Designing a minibinder against a Butyrivibrio helix-turn-helix protein

The target is a helix-turn-helix protein from Butyrivibrio, or possibly one domain of it.

Target sequence: MNSSEKIKIIRQLSKKTQTEFGESLGVSKATISNLETERVPIPGYIVLLLKLLYNIDPDWLQDDNQSDFEKRFYDKNVKSESDISPDLLKKFNSLKNSYKKIITKAIEECYLVQNEEGEQIMVEMEKKQ

Starting binder sequence: SPPRRPSREAREDFAEFLGRLGDFLLENVEELDDEELAEGFFRLKRREFRELRRRYPDVRRHPELFAEMLFEALLEFVAEAQEREERRRRRR

Structure prediction before any mutation:
């Protein structure tokens, strides 16, 4: 099961439309539609938001050889390096959409670098091993 | 090996950066739309943001650690800005 199929399943289990799911992550419907249909690596900031807001295990999400649904959640017995509140999704969803987009844009900026030609490119996540 | 938490110095530099972000939000939230707020801040501060990442190479190699810190801190600042805006509306 590839990452695009996994993102769609996460949304469907959350019982959200693409618009609602996008709002819950601070991104547009178009961004969600592209994530669910394109066969490209999931951007690192999306992986992080799904971890933080939906408790999705990043390793499961990014491993096309894993389809075991029980492994999609972050293992609660392994301490995260972040000390994040358990009600993050509820707190984030209480914000108006403009504030959600600001936070998500800031998170996306953490994964951008500038190449030698001055173009911004996304840092690729290397966790295939 | 798992990445380490950022150093005390890194956390303090992030807090200073977040303070400037918070000031920008508080001064502009009533005058700018969503896209202008997000893009305006990062257009003005992108150099500082990249410099902060460059100073801490282990954090730069693991952007998720820096992003997690930033997410948590921004959520607190933005929630405060929203609460202040709601209090102002109640006084009208």

Every structure described here, and every gain, loss or tie, is computed rather than measured.

1. Is the binder predicted to bind better with A79Y and A81W? No, about the same, so the starting design remains the incumbent. Both helix 4 alanines only graze the target. Y79 now rests against target K91 and L95, and W81 hydrogen-bonds to target Y99, but contacts with target I102 and C110 are lost elsewhere, perhaps offsetting the gains.

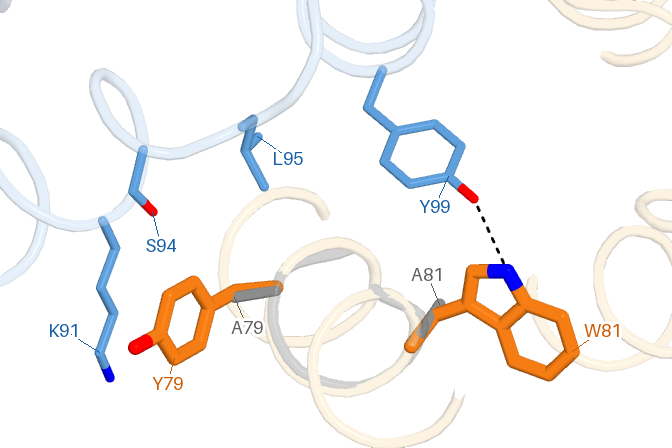
A79Y and A81W beside target K91, L95 and Y99, with old side chains gray, new ones orange and target residues blue. In every panel, a dashed line is a polar contact in that particular model; the text follows the consensus of the predictions, so the two can differ.

2. What is the verdict on V29F with R53W? Neutral, by prediction. Position 29 on helix 1 still only skims target Y99. On helix 2, R53's hydrogen bond to the backbone of target L112 gives way to tryptophan contacts with target Q114 and E117, apparently an even trade.

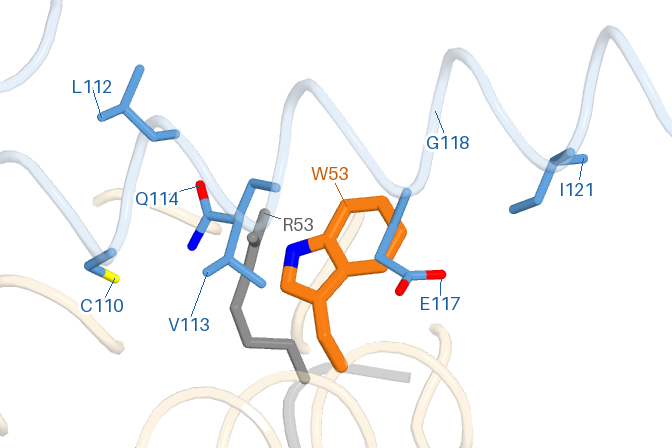
R53W with target L112, Q114 and E117.

3. Would the E64L, A81D mutant bind better or worse than the incumbent? Worse, as modelled. On helix 4, L64 settles against target Y111 and D81 hydrogen-bonds to target Y99, where both originals made only faint contact. Binder R53, P63 and A67 lose contacts, which may outweigh these additions.

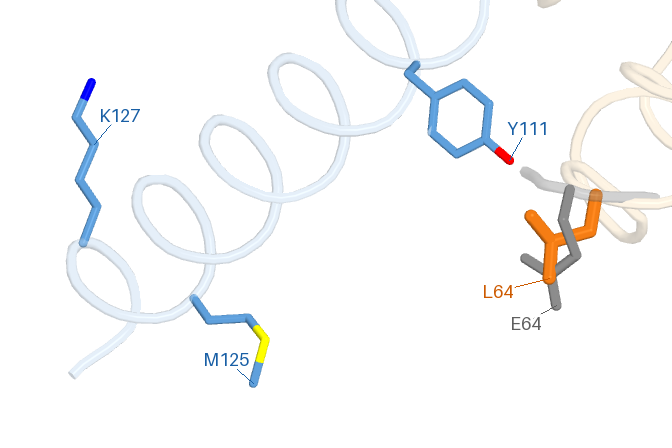
E64L with target Y111 and M125.

4. Does predicted binding improve with R5I and E68K? No, it stays about the same. Binder position 5, in a loop, has little contact to lose. Reversing the charge at 68, on helix 4, removes a salt bridge to target K51, but the lysine lies against target L52 and D83, suggesting that the bridge is replaceable.

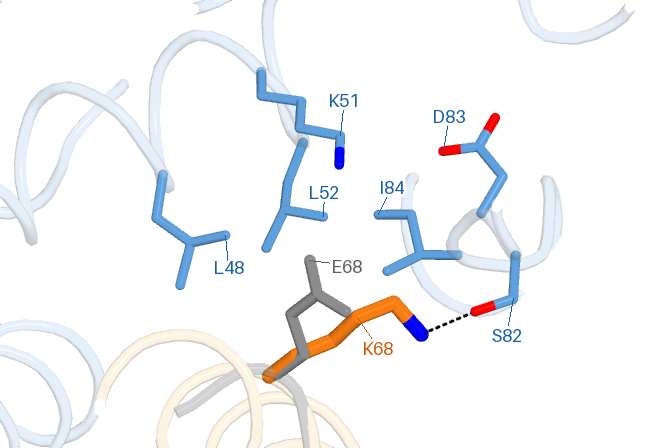
E68K with target K51, L52 and D83.

5. What is the verdict on F42R with Q82M? Detrimental, by prediction. On helix 2, F42 covers target K105, A106 and E109, whereas arginine finds no lasting contact. On helix 4, methionine cannot reproduce Q82's hydrogen bonds to the backbone of target S94 and K96. Either loss could be responsible.

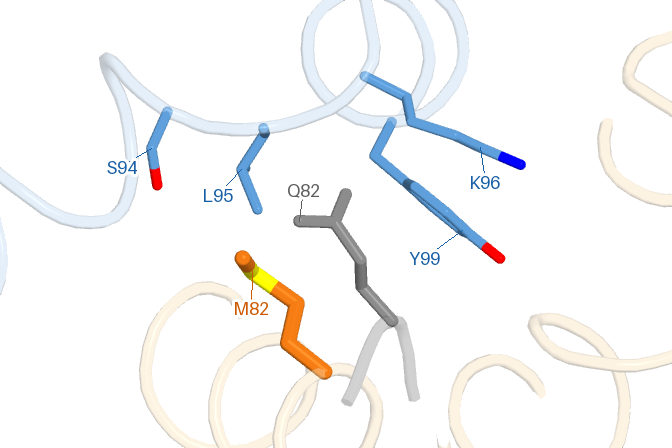
Q82M with target S94, L95, K96 and Y99.

6. Would the L25F, F77D mutant bind better or worse than the incumbent? Far better, as modelled, and it becomes the incumbent. On helix 1, L25 scarcely reaches target I102, while the larger phenylalanine meets both it and target Y99. Binder D34 also gains a salt bridge to target K96. Position 77 on helix 4 has no stable target contact before or after, yet could act indirectly, so neither mutation earns sole credit.

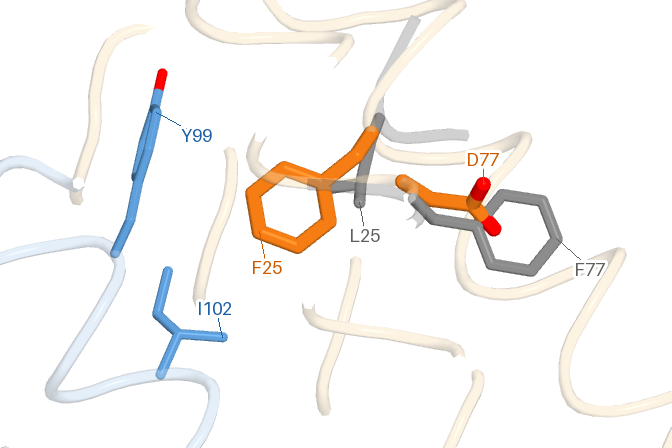
L25F and F77D with target Y99 and I102, the old binder overlaid on the new pose.

7. Is the binder predicted to bind better with D34R and E68R? No, worse. On helix 2, R34 adds contacts with target Y99 and I102 but puts a positive charge beside target K96, formerly D34's salt-bridge partner. R68 gives up the bridge to target K51. Repulsion at position 34 plausibly contributes.

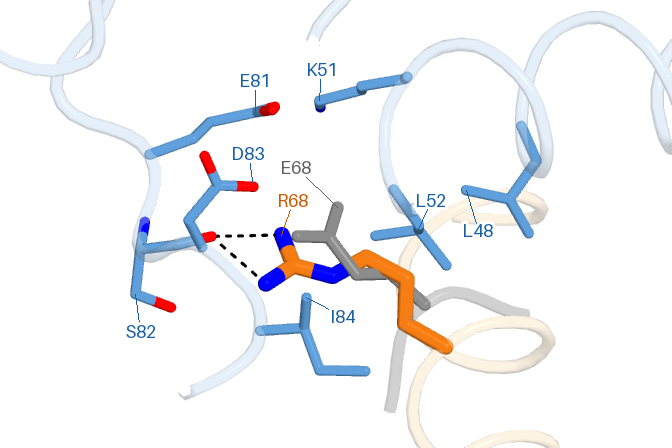
E68R with target L48, K51 and L52.

8. What is the verdict on E68L with Q82M? The prediction is detrimental. L68 trades the salt bridge for nonpolar contact with target L48, L52 and I84. M82 stays against target L95 and Y99 but lacks glutamine's backbone hydrogen bonds. Extra hydrophobic contact seems not to repay the polar losses.

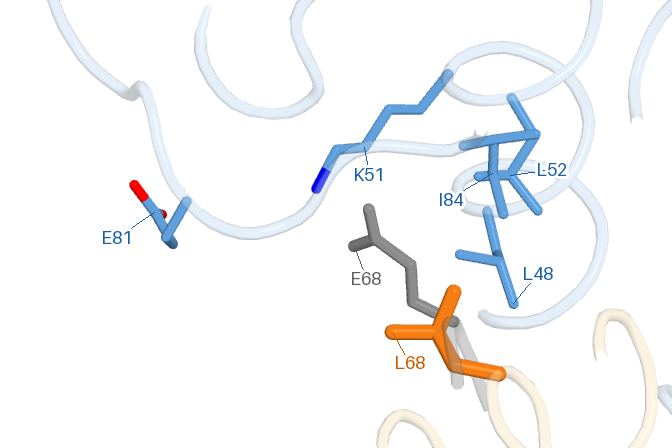
E68L with target L48, K51, L52 and I84.

9. Would the V29F, F66G mutant bind better or worse than the incumbent? Neither; it is predicted to be about the same. Position 29 brushes target Y99, and position 66 on helix 4 brushes target C110, both before and after. Such marginal contact may explain why even removing a ring is tolerated.

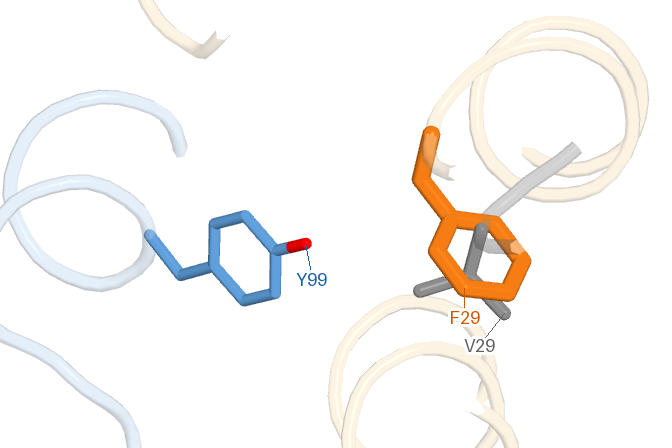
V29F with target Y99.

10. Does predicted binding improve with V29F and Q82V? No, it is far worse. F29 again hardly engages target Y99. The short, nonpolar V82 loses both the backbone hydrogen bonds and the contact with target L95. Since V29F appears in two neutral mutants, Q82V is the likelier cause.

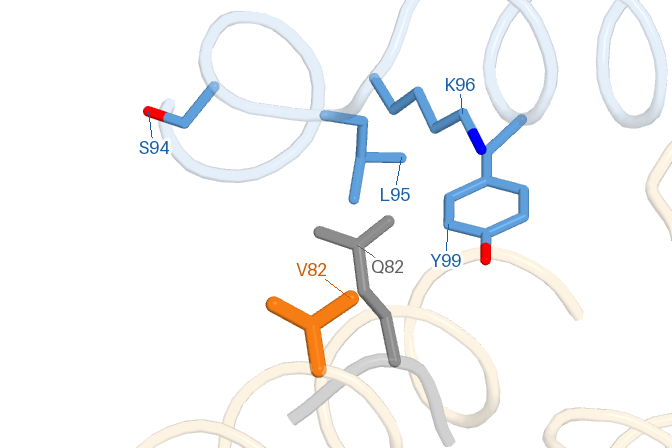
Q82V with target S94, L95, K96 and Y99.

11. What is the verdict on K45M with E68R? Neutral, as computed. On helix 2, M45 keeps contact with target A106 but loses the salt bridge to target E109. R68 sits near the like-charged target K51 yet pairs with target E81, which may compensate. This tolerance points toward D34R as the liability in mutant 7.

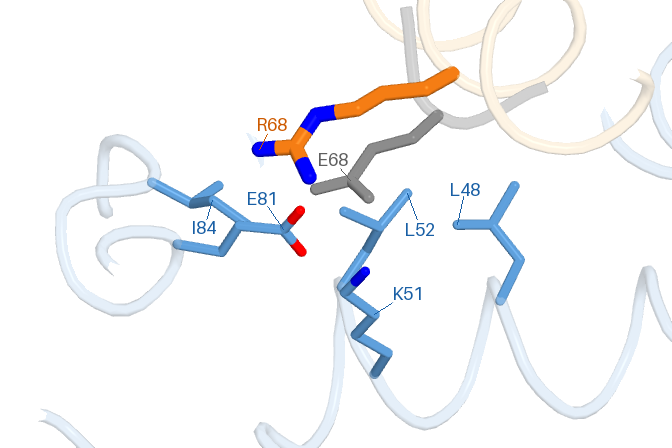
E68R with target K51 and E81.

12. Would the K45F, E85K mutant bind better or worse than the incumbent? Better, by prediction, so both mutations join L25F and F77D in the incumbent. F45 gives up the salt bridge but lays its ring against target A106 and E109, which may suit this helix surface. K85 on helix 4 just reaches target Y99, where E85 had no stable contact, and binder V29 now engages that tyrosine. The two contributions cannot be separated.

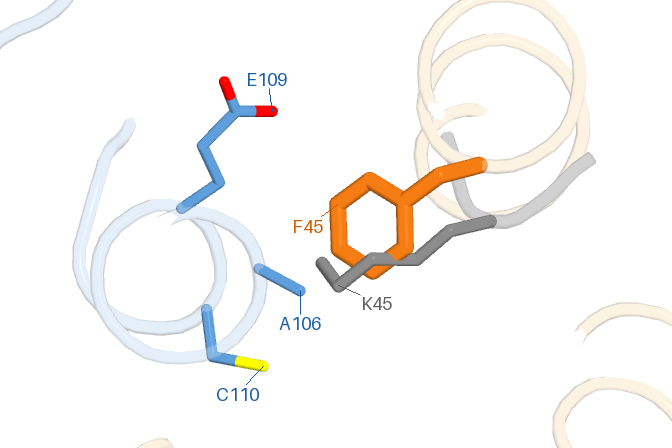
K45F with target A106, E109 and C110.

13. Is the binder predicted to bind better with F41Y and E68A? No, worse. On helix 2, Y41 meets target I102 as phenylalanine did. The small A68 loses contact with target L52, and binder L37 leaves target Y99. The lost packing or the added hydroxyl could be to blame.

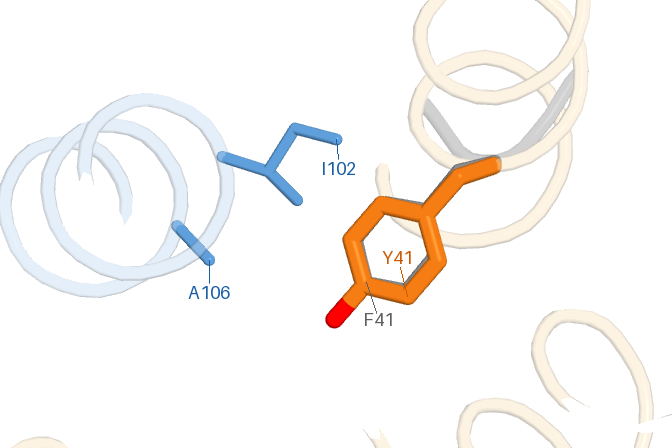
F41Y with target I102 and A106.

14. What is the verdict on F42H with P63R? The prediction is neutral. H42 loses target E109 but retains target I102, K105 and A106, suggesting that another flat ring can serve here. On helix 4, R63 keeps proline's contact with target Y111 and adds a hydrogen bond to the backbone of target C110, without net benefit.

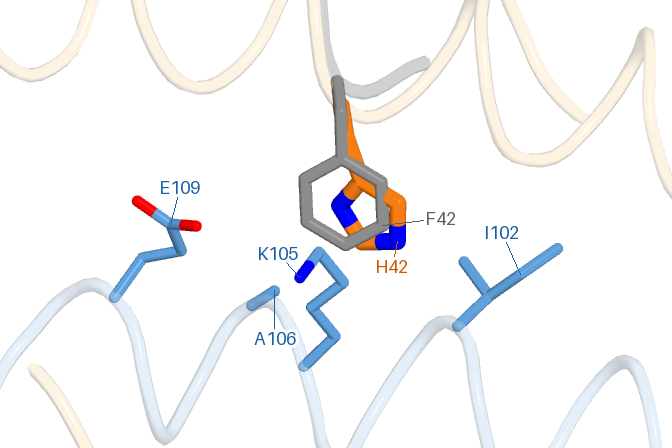
F42H with target I102, K105, A106 and E109.

15. Would the A67L, E68L mutant bind better or worse than the incumbent? Worse, as modelled. On helix 4, L67 extends alanine's contacts with target C110 and Y111 to L48 and I107, while L68 nearly loses target L52. Binder R53 loses its backbone hydrogen bond and P63 leaves target Y111, so added bulk may shift the fit.

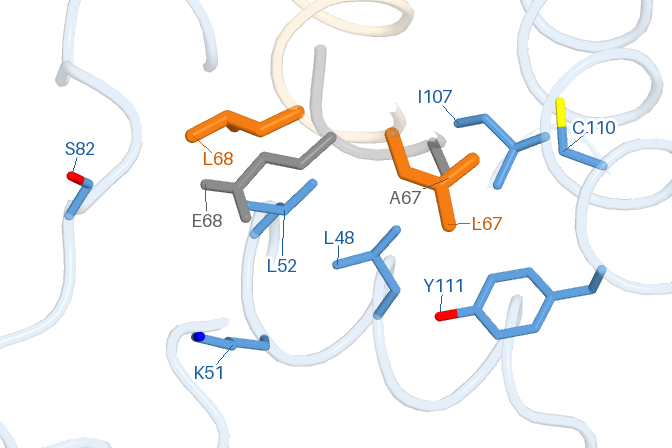
A67L and E68L with target L48, L52, I107, C110 and Y111.

16. Does predicted binding improve with F25L and L26A? No, it stays about the same. Restoring L25 removes the ring's contacts with target Y99 and I102, while its helix 1 neighbour at 26 stays off the interface. The contacts do not explain this tie, which cautions against crediting F25 alone for mutant 6.

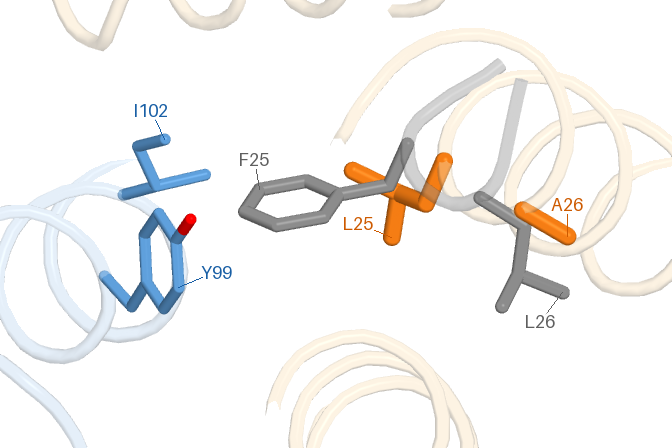
F25L and L26A with target Y99 and I102.

17. What is the verdict on D34E with A38W? Neutral, as computed. E34 loses a hydrogen bond to target S98 but preserves the salt bridge to target K96, so charge may matter more than length. One turn along helix 2, W38 spreads from target I102 onto K101 and K105, with no overall gain.

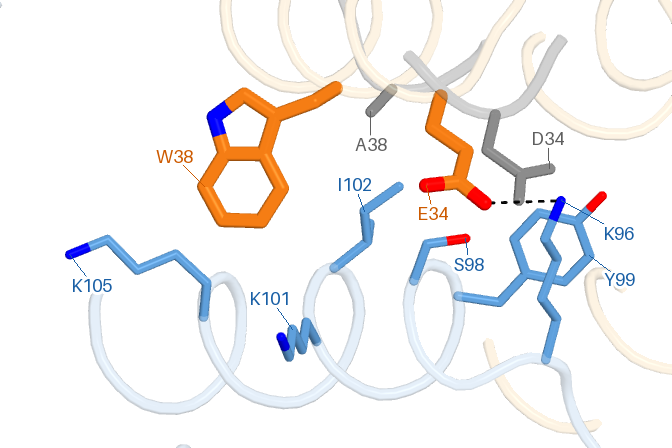
D34E and A38W with target K96, S98, K101, I102 and K105.

18. Would the F71Y, Q82E mutant bind better or worse than the incumbent? Worse, by prediction. On helix 4, Y71 loses target L49, L53 and L88, perhaps because a hydroxyl fits poorly in that hydrophobic pocket. E82, lacking glutamine's amide donor, keeps the backbone hydrogen bond to target K96 but loses the one to S94. Either could account for the decline.

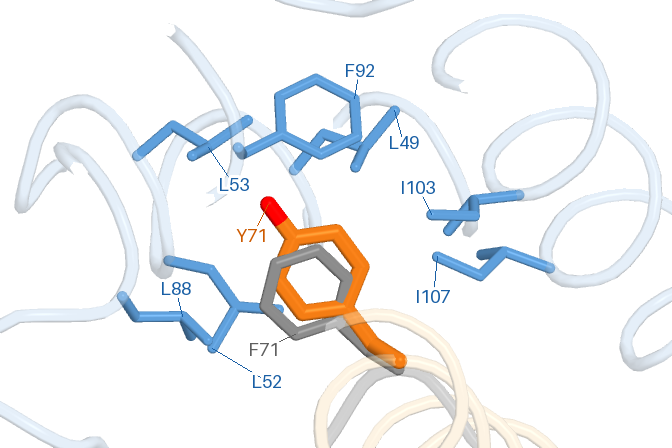
F71Y with target L49, L52, L53, L88, F92, I103 and I107.

The best design is mutant 12, carrying L25F, K45F, F77D and E85K. It is predicted to bind far better than the starting binder, through a confidently modelled interface.

Final binder sequence: SPPRRPSREAREDFAEFLGRLGDFFLENVEELDDEELAEGFFRLFRREFRELRRRYPDVRRHPELFAEMLFEALLEDVAEAQERKERRRRRR

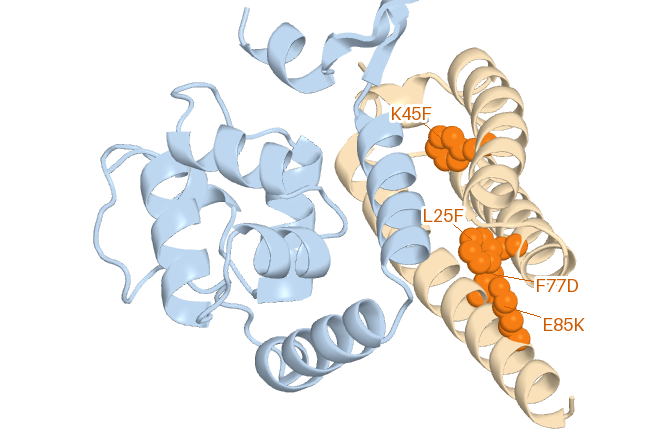
The final complex, with the target pale blue, the binder pale orange and side chains that differ from the start as orange spheres.

The predictions favor a binder with a hydrophobic face on helix 4. F71 sits among target L49, L52, L53, L88, F92, I103 and I107, supported by binder L70, L74, L75 and V78, with a small A67 against target C110 and Y111. They also favor glutamine at 82, whose amide bonds to the backbone of target S94 and K96. Every mutant replacing it fares worse, though each carries a second mutation.

On helices 1 and 2, the favored design covers target Y99, I102 and A106 with nonpolar side chains, including rings at 25, 41, 42 and 45. It places an acid at 34 opposite target K96, and R46 opposite target E109. It also retains D77 and K85, whose roles the contacts leave unclear.

Judging from paired mutations, the changes to avoid are arginine at binder positions 34 or 42, leucine at 67, tyrosine at 71, and leucine or alanine at 68, where long charged side chains can be tolerated. Simply enlarging side chains to add contacts often brings no predicted gain.